An aspartate on a short acidic helix marks the site on this target, a 2Fe-2S iron-sulfur cluster binding domain-containing protein from Betaproteobacteria. The binder is a nanobody, numbered sequentially along its chain. The structures and outcomes described here are all computed predictions, not experimental measurements.

Target sequence: MPRVTFVEINGALREVDVAPGSTVLEAAKAHDLPLAGTCGGSMVCATCHVMIEAEDRAKLPPPSEDEENTLDLAFGVTADSRLGCQIKLTDAMHGIRIRLTSTMHQA

Starting nanobody: QVQLVESGGGLVQPGGSLRLSCAASGFTSTNYAFGWYRQAPGKQRELVARFNSRGRTRYADSVKGRFTISGDNAKNTVYLQMNSLKPEDTAVYYCNAEVMDLGEGYRIYNYWGQGTQVTVSS

A model of the two together, with the target as the first chain:
């Protein structure tokens, strides 16, 4: 079972063991972490927005065109941005850090 | 209701230029992305260019340096400037809008135009 670290908005670290093939969103919900996913992973929202730095991102497949299109609408998007519902966790991703974000508009 | 109407397609010689226009109406949100897609006969629809309300742009590798996406907020219109056209650019070009509803859980709605034909004849 891969072990990953969630970094909460306040900086708290939550190290969790995840079932292989679980998405980041599913793992966060299973461990009661504050990651929204209002569309349930259907990519009609961007509420599961997370950030994964370049070192850890190299272990992930690149985002699909659909994921990139959805991220175009997320708030606070950077090069580190991904959708947590689109990342299926594998053993090769052991030790990655997943930063939770706010989905609220910051106008 | 968001509506998208494309125009500016036509027949052009290789090496020529065209400018496609997409007139958009019915917007109620300031958080959006517009794109151009194309579909050649017998092929799947593919992304050509996109931009969002914050200025991020993306292009397909096959059109980089030749095509430019832009917008005119005063006319509520999105453009695709196509230069150095090749026979491989022959397709129906579709305008697309993704619009986020900030008041309904940040839900994203997807809208498509009817398409405009571009033909690059050798």
């Amino acid at each position: 079972m891969p072990r990953v670290t969630f970094v909460e908005i306040n900086g708290a670290l939550r190290e969790v063991d995840v079932a292989p093939g679980s998405t980041v969103l599913e793992a966060a919900k299973a461990h009661d972490l504050p990651l929204a996913g209002t569309c349930g992973g259907s990519m009609v929202c961007a509420t599961c927005h997370v950030m994964i730095e370049a070192e850890d991102r190299a272990k992930l497949p690149p985002p699909s065109e659909d994921e990139e299109n959805t991220l175009d609408l997320a708030f606070g998007v950077t090069a580190d941005s991904r959708l947590g519902c689109q990342i299926k966790l594998t053993d090769a991703m052991h030790g990655i850090r997943i930063r939770l974000t706010s989905t609220m508009h910051q106008a | 209701q968001v509506q998208l109407v494309e125009s500016g397609g036509g027949l052009v010689q290789p090496g020529g230029s065209l400018r496609l226009s997409c007139a958009a109406s019915g917007f109620t949100s300031t958080n959006y992305a517009f794109g151009w897609y194309r579909q050649a006969p017998g092929k799947q629809r593919e992304l050509v260019a996109r931009f969002n309300s914050r200025g991020r742009t993306r292009y397909a590798d096959s059109v980089k340096g030749r095509f430019t996406i832009s917008g005119d907020n005063a006319k509520n219109t999105v453009y695709l400037q196509m230069n150095s056209l090749k026979p491989e650019d022959t397709a129906v070009y579709y305008c697309n809008a993704e619009v986020m509803d900030l008041g309904e859980g940040y839900r994203i709605y997807n809208y498509w135009g009817q398409g405009t034909q571009v033909t690059v004849s050798s």

That aspartate, Asp72, forms salt bridges with the nanobody's Arg50, Arg56 and Arg58, all in CDR2. CDR3 covers a more hydrophobic patch that includes the target's Val44, Leu73 and Phe75. Substitutions are always in the nanobody, and each mutant is compared with the working design, the best so far, from which it is made.

The first mutant is R58M+L102V. Arg58 pairs with the target's Glu68 and Asp72 and hydrogen-bonds to Asn69, while Leu102 in CDR3 rests on Phe75. The modelled interface deteriorates sharply, leaving no reliable binding geometry. Methionine cannot form salt bridges, a likely cost, though the shorter valine may also matter. The starting nanobody remains the working design.

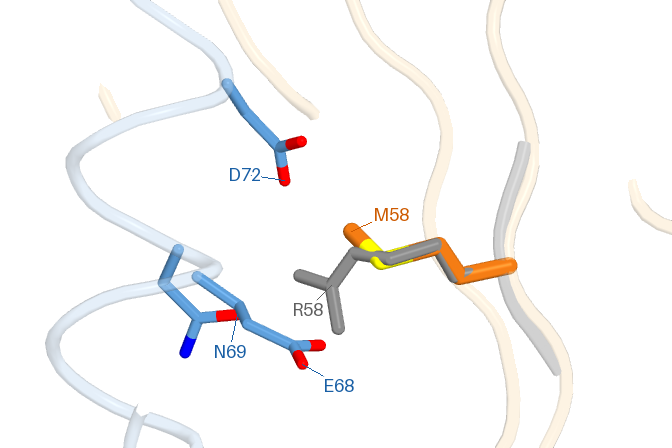
R58M near the target's Glu68, Asn69 and Asp72, with the old side chain gray, the new one orange and target residues blue. In every panel, a dashed line is a polar contact in that particular model; a bond that most other predictions lack is treated as absent in the text.

E98L+I108N alters two CDR3 residues. Glu98 lies against the target's Asn69; Ile108 contacts Val44, Cys45 and Leu73 and shares a backbone hydrogen bond with Val44. The calculation disfavors the pair and cannot place it with confidence. Polar asparagine is probably a poor match for the hydrophobic surroundings of position 108.

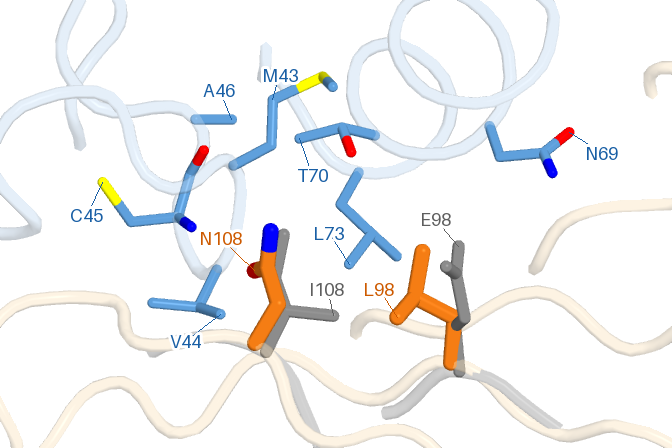
E98L and I108N with the target's Val44, Cys45, Asn69 and Leu73.

R50Y+I108Y puts tyrosine in place of both Ile108 and Arg50, which bonds to the target's Asn69 and Asp72. This mutant is strongly disfavored by the calculation, and its position is uncertain. One ring removes a charge and the other may crowd Val44.

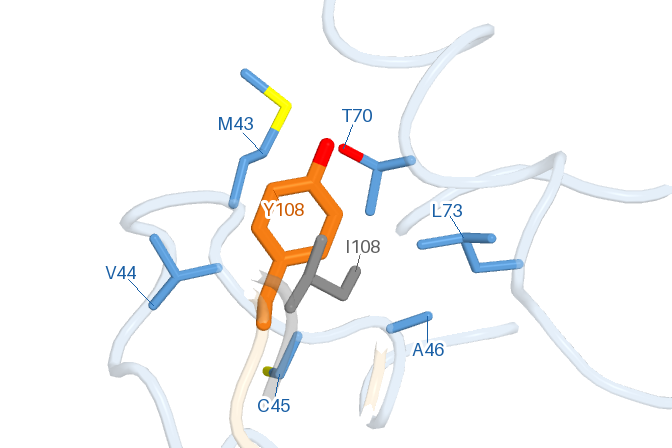
I108Y beside the target's Val44, Cys45 and Leu73.

In R54D+R56M, both substitutions fall in CDR2. Arg54 only grazes the target's Leu73 and Ala74, whereas Arg56 pairs with Asp72. A large deterioration follows, with no dependable model of the complex. Losing two positive charges and adding a negative one plausibly weakens predicted attraction to the acidic helix.

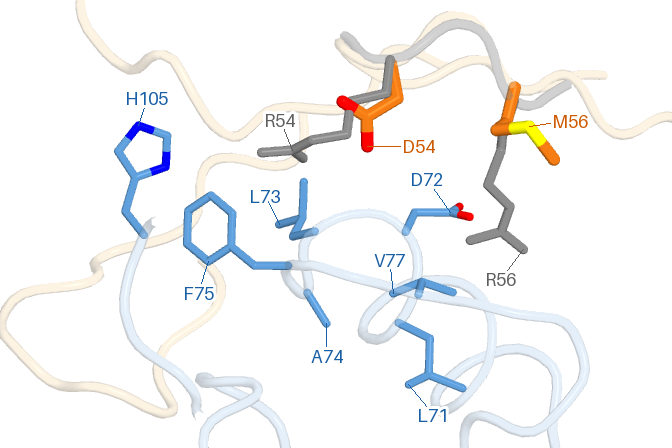
R54D and R56M near the target's Asp72, Leu73 and Ala74.

R50N+I108Y again replaces the arginine facing the target's Asp72 and the isoleucine on Val44. The modelled interface deteriorates greatly, and the pose is unresolved. Asparagine does not rescue the combination, perhaps because it too is uncharged, or because Tyr108 is harmful by itself.

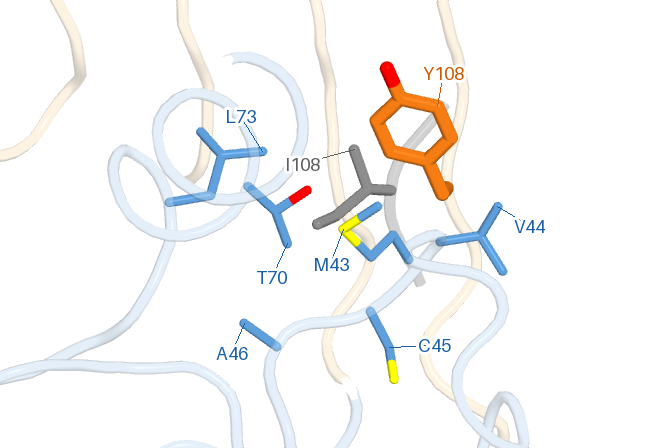
I108Y among the target's Val44, Ala46, Thr70 and Leu73.

V99I+I108W enlarges two CDR3 side chains: Val99, which brushes the target's Leu73, and Ile108, which sits against it. The calculation heavily disfavors the result and finds no convincing pose. Tryptophan may be too bulky for the space between Val44 and Leu73.

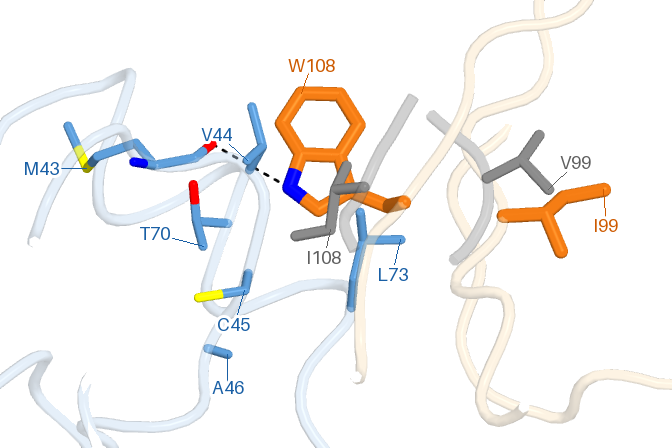
V99I and I108W with the target's Val44, Cys45 and Leu73.

Y106W+I108G removes the Ile108 side chain and enlarges Tyr106, a CDR3 residue that touches the target's Phe75 and Met104 and hydrogen-bonds to the His105 backbone. The modelled interface deteriorates severely, with no trustworthy contacts to inspect. Glycine would give up hydrophobic packing and could loosen the loop.

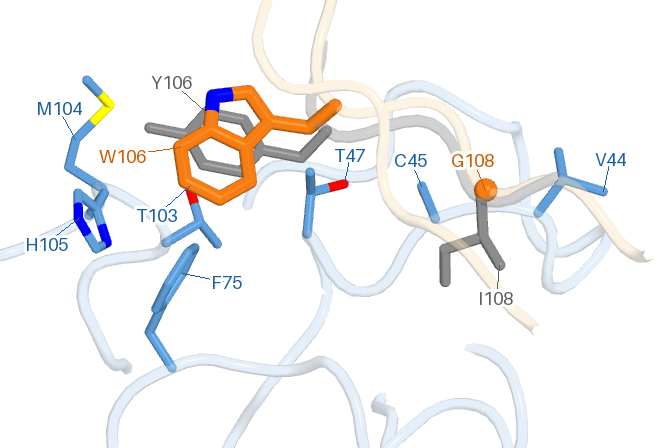
Y106W and I108G near the target's Val44, Phe75, Met104 and His105.

A33V+L102P changes Ala33 in CDR1, at the fringe of the target's Asp72 and Leu73, and Leu102 on Phe75. The mutant is disfavored by the calculation, and its docking is uncertain. Proline could distort CDR3, or valine could crowd the helix.

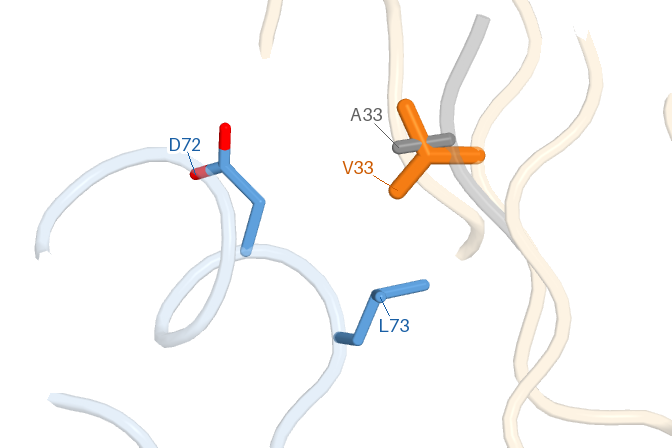
A33V beside the target's Asp72 and Leu73.

Y32N+I108N places asparagine at CDR1's Tyr32, which scarcely reaches the target's Leu73, and at the well-packed Ile108. The modelled interface deteriorates markedly, and no firm pose emerges. Both mutants containing Asn108 have now fared poorly, which casts suspicion on it without isolating its effect.

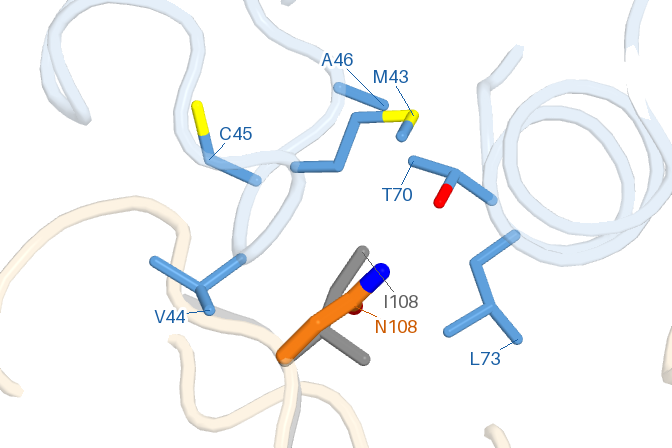
I108N facing the target's Val44, Cys45 and Leu73.

R50Y+R107L replaces two arginines, one paired with the target's Asp72, the other lying on Val44 from CDR3. The calculation strongly disfavors this mutant and leaves its orientation unsettled. Ile108 is intact here, so the lost Arg50 salt bridge is a reasonable suspect, alongside the change at 107.

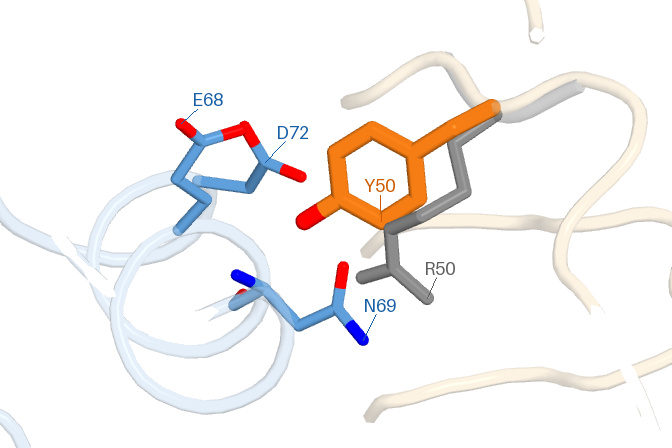
R50Y near the target's Glu68, Asn69 and Asp72.

With E98V+R107M, hydrophobic residues replace Glu98, next to the target's Asn69, and Arg107, next to Val44. The modelled interface deteriorates, and the complex is poorly defined. Neither original residue forms a salt bridge with the target, and the contacts offer no clear explanation.

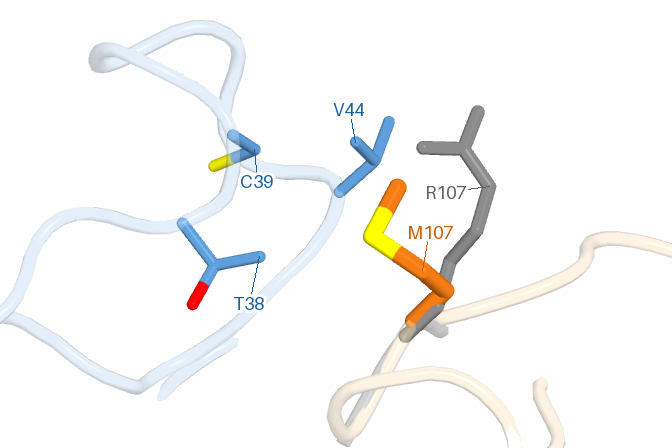
R107M with the target's Thr38, Cys39 and Val44.

N31D+R107E introduces two acids. Asn31 in CDR1 hydrogen-bonds to the backbone of the target's Leu73 and touches Phe75, while Arg107 contacts Val44. The pair is disfavored by a wide margin, without a credible pose. Added negative charge probably suits this acidic site badly.

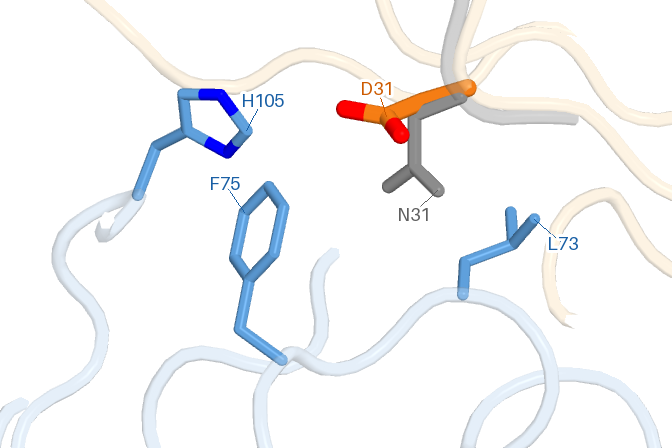
N31D near the target's Leu73, Phe75 and His105.

R56G+R58K alters two arginines paired with the target's Asp72, the second of which also reaches Glu68 and Asn69. The modelled interface deteriorates steeply, and the nanobody cannot be located reliably. Glycine deletes one salt bridge, and lysine may be unable to bridge several partners as arginine does.

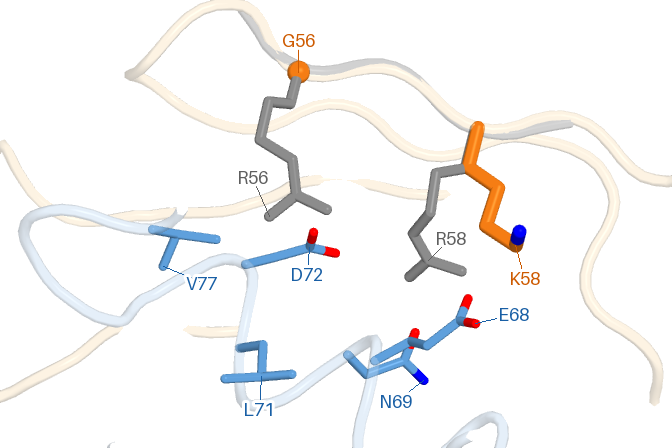
R56G and R58K with the target's Glu68, Asn69 and Asp72.

R50K+G105S exchanges the arginine on the target's Asn69 and Asp72 for lysine, and adds a side chain to CDR3's Gly105, which skims Thr38, Cys45 and Thr47. The calculation disfavors it and yields only a doubtful pose. Charge is preserved, so arginine's shape or glycine's flexibility may matter.

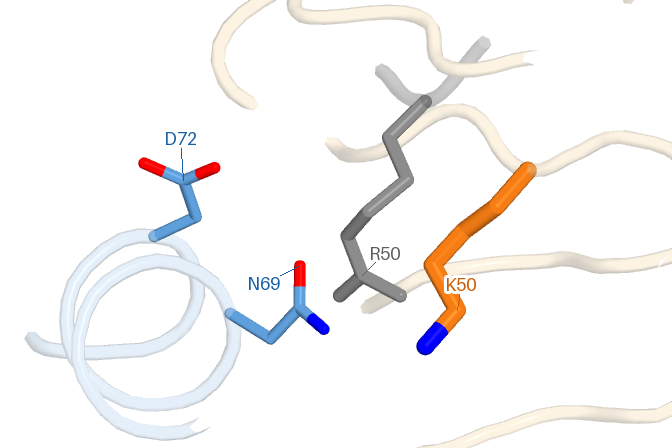
R50K beside the target's Asn69 and Asp72.

E98A+Y106Q trims Glu98, against the target's Asn69, and replaces Tyr106, against Phe75, Met104 and His105. The modelled interface improves, and this mutant becomes the working design. Ala98 just grazes Leu73, Gln106 rests on Phe75 and hydrogen-bonds to the Thr103 backbone, and the nanobody's Arg50 loses a hydrogen bond to Asn69. Removing an acid near the acidic helix may help, but leucine and valine did so too in disfavored mutants. Alanine's small size, Gln106 or both could make the difference.

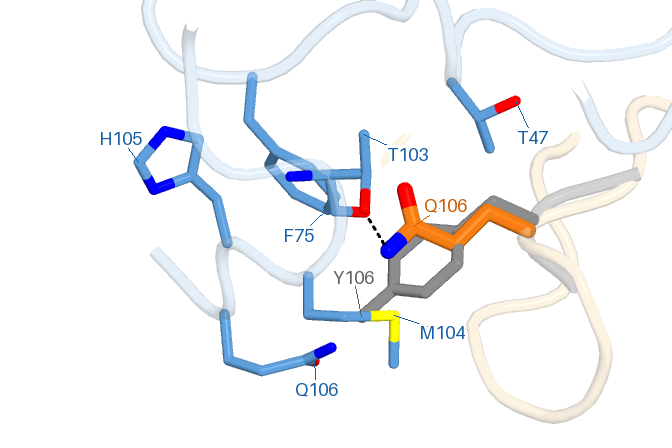
Y106Q with the target's Phe75, Thr103, Met104 and His105.

N52Y+I108V changes Asn52 in CDR2, hydrogen-bonded to the backbone of the target's Asp72, and shortens Ile108 on Val44, Cys45 and Leu73. Strongly disfavored by the calculation, it has no well-defined pose and is set aside. Valine is a mild change, so the bulky tyrosine may bear much of the cost.

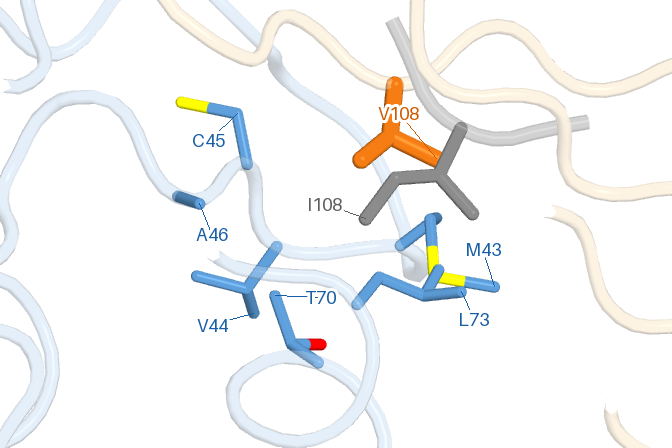
I108V against the target's Val44, Cys45 and Leu73.

Next comes R54I+M100L. In the working design, Arg54 hydrogen-bonds to the backbone of the target's Asp72 and Ala74, and Met100 in CDR3 lies across Leu73 and Phe75. The modelled interface improves greatly, and both substitutions are carried forward. Leu100 keeps the Phe75 contact, while Ile54 only brushes Val77. Elsewhere, Arg56 gains a hydrogen bond to the Glu68 backbone and packing against Val77, Asn31 settles on Phe75, and Gln106 leaves Phe75 and Thr103. The gain may come from this resettling of neighbors, and cannot be assigned to either substitution.

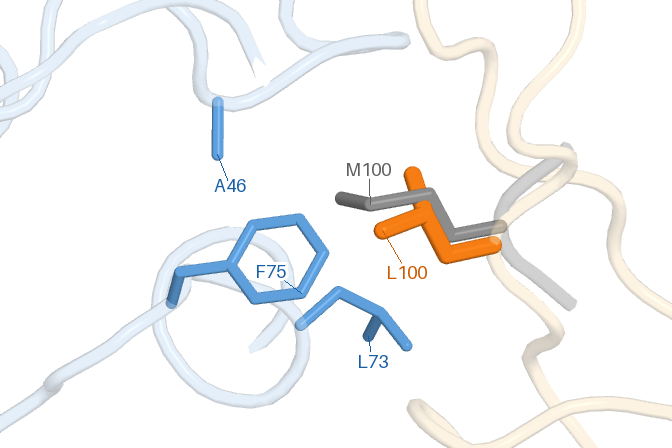
M100L near the target's Ala46, Leu73 and Phe75.

L100S+Q106K replaces Leu100, on the target's Phe75, and Gln106, which now touches Met104 and bonds to the His105 backbone. The calculation disfavors the pair, so the working design stands. Ser100 contacts Leu73 instead, and Lys106 makes only glancing contacts around Val44. The nanobody's Asn31 and Leu102 also lose Phe75, and Gly105 loses a backbone hydrogen bond to Thr38. Uncovering the Phe75 ring is a likely cause.

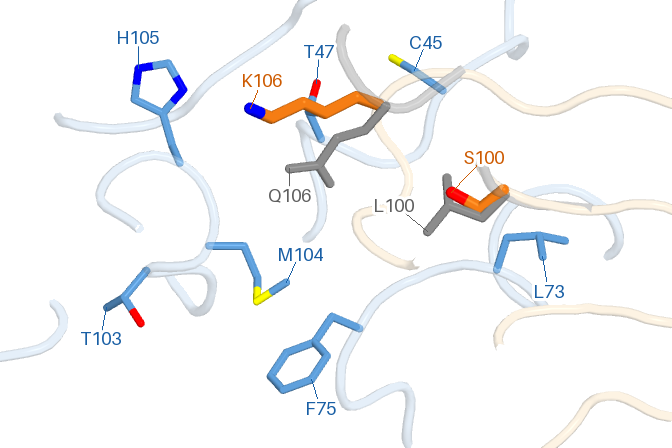
L100S and Q106K with the target's Leu73, Phe75, Met104 and His105.

I54K+Q106Y restores a positive charge at Ile54, on the edge of the target's Val77, and returns Gln106, beside Met104 and His105, to tyrosine. The modelled interface deteriorates drastically, and the pose becomes unreliable. Both changes move toward the starting chemistry, which suggests that at least one of Ile54 and Gln106 contributes to the earlier gains.

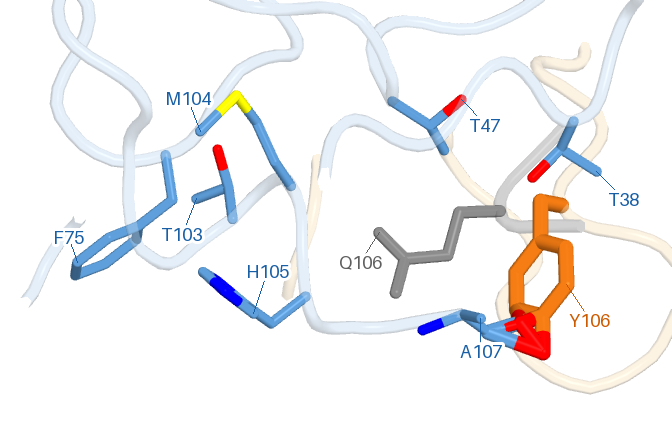
Q106Y near the target's Phe75, Thr103, Met104 and His105.

The best design overall therefore carries R54I+E98A+M100L+Y106Q. The calculation favors it strongly over the start, although its predicted interface is only moderately confident.

Final nanobody: QVQLVESGGGLVQPGGSLRLSCAASGFTSTNYAFGWYRQAPGKQRELVARFNSIGRTRYADSVKGRFTISGDNAKNTVYLQMNSLKPEDTAVYYCNAAVLDLGEGQRIYNYWGQGTQVTVSS

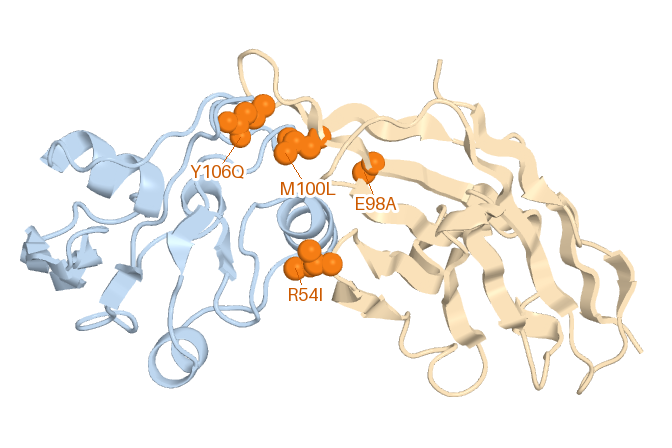
The final complex, with the target pale blue, the nanobody pale orange and side chains that differ from the start as orange spheres.

For this target, the predictions favor arginines at nanobody positions 50, 56 and 58, facing the target's Glu68, Asn69 and Asp72. Asn31 and Asn52 add hydrogen bonds to the target backbone, while framework Tyr37 bonds to Asn69 and Leu47 rests on Glu65. On the hydrophobic side, the predictions favor leucines at 100 and 102 to cover Phe75, with Arg107 on Val44 and Ile108 against Val44, Cys45, Thr70 and Leu73. Glycine at 105 and glutamine at 106 reach the target's Thr38 and His105, and small Ala98 and uncharged Ile54 suit the margins.

The predictions argue against adding acids, replacing the three central arginines even with lysine, or putting a small polar residue at 100. Every mutant that alters Ile108, whether to something larger, smaller or more polar, is also disfavored. Because all substitutions come in pairs, each single-position preference remains an inference.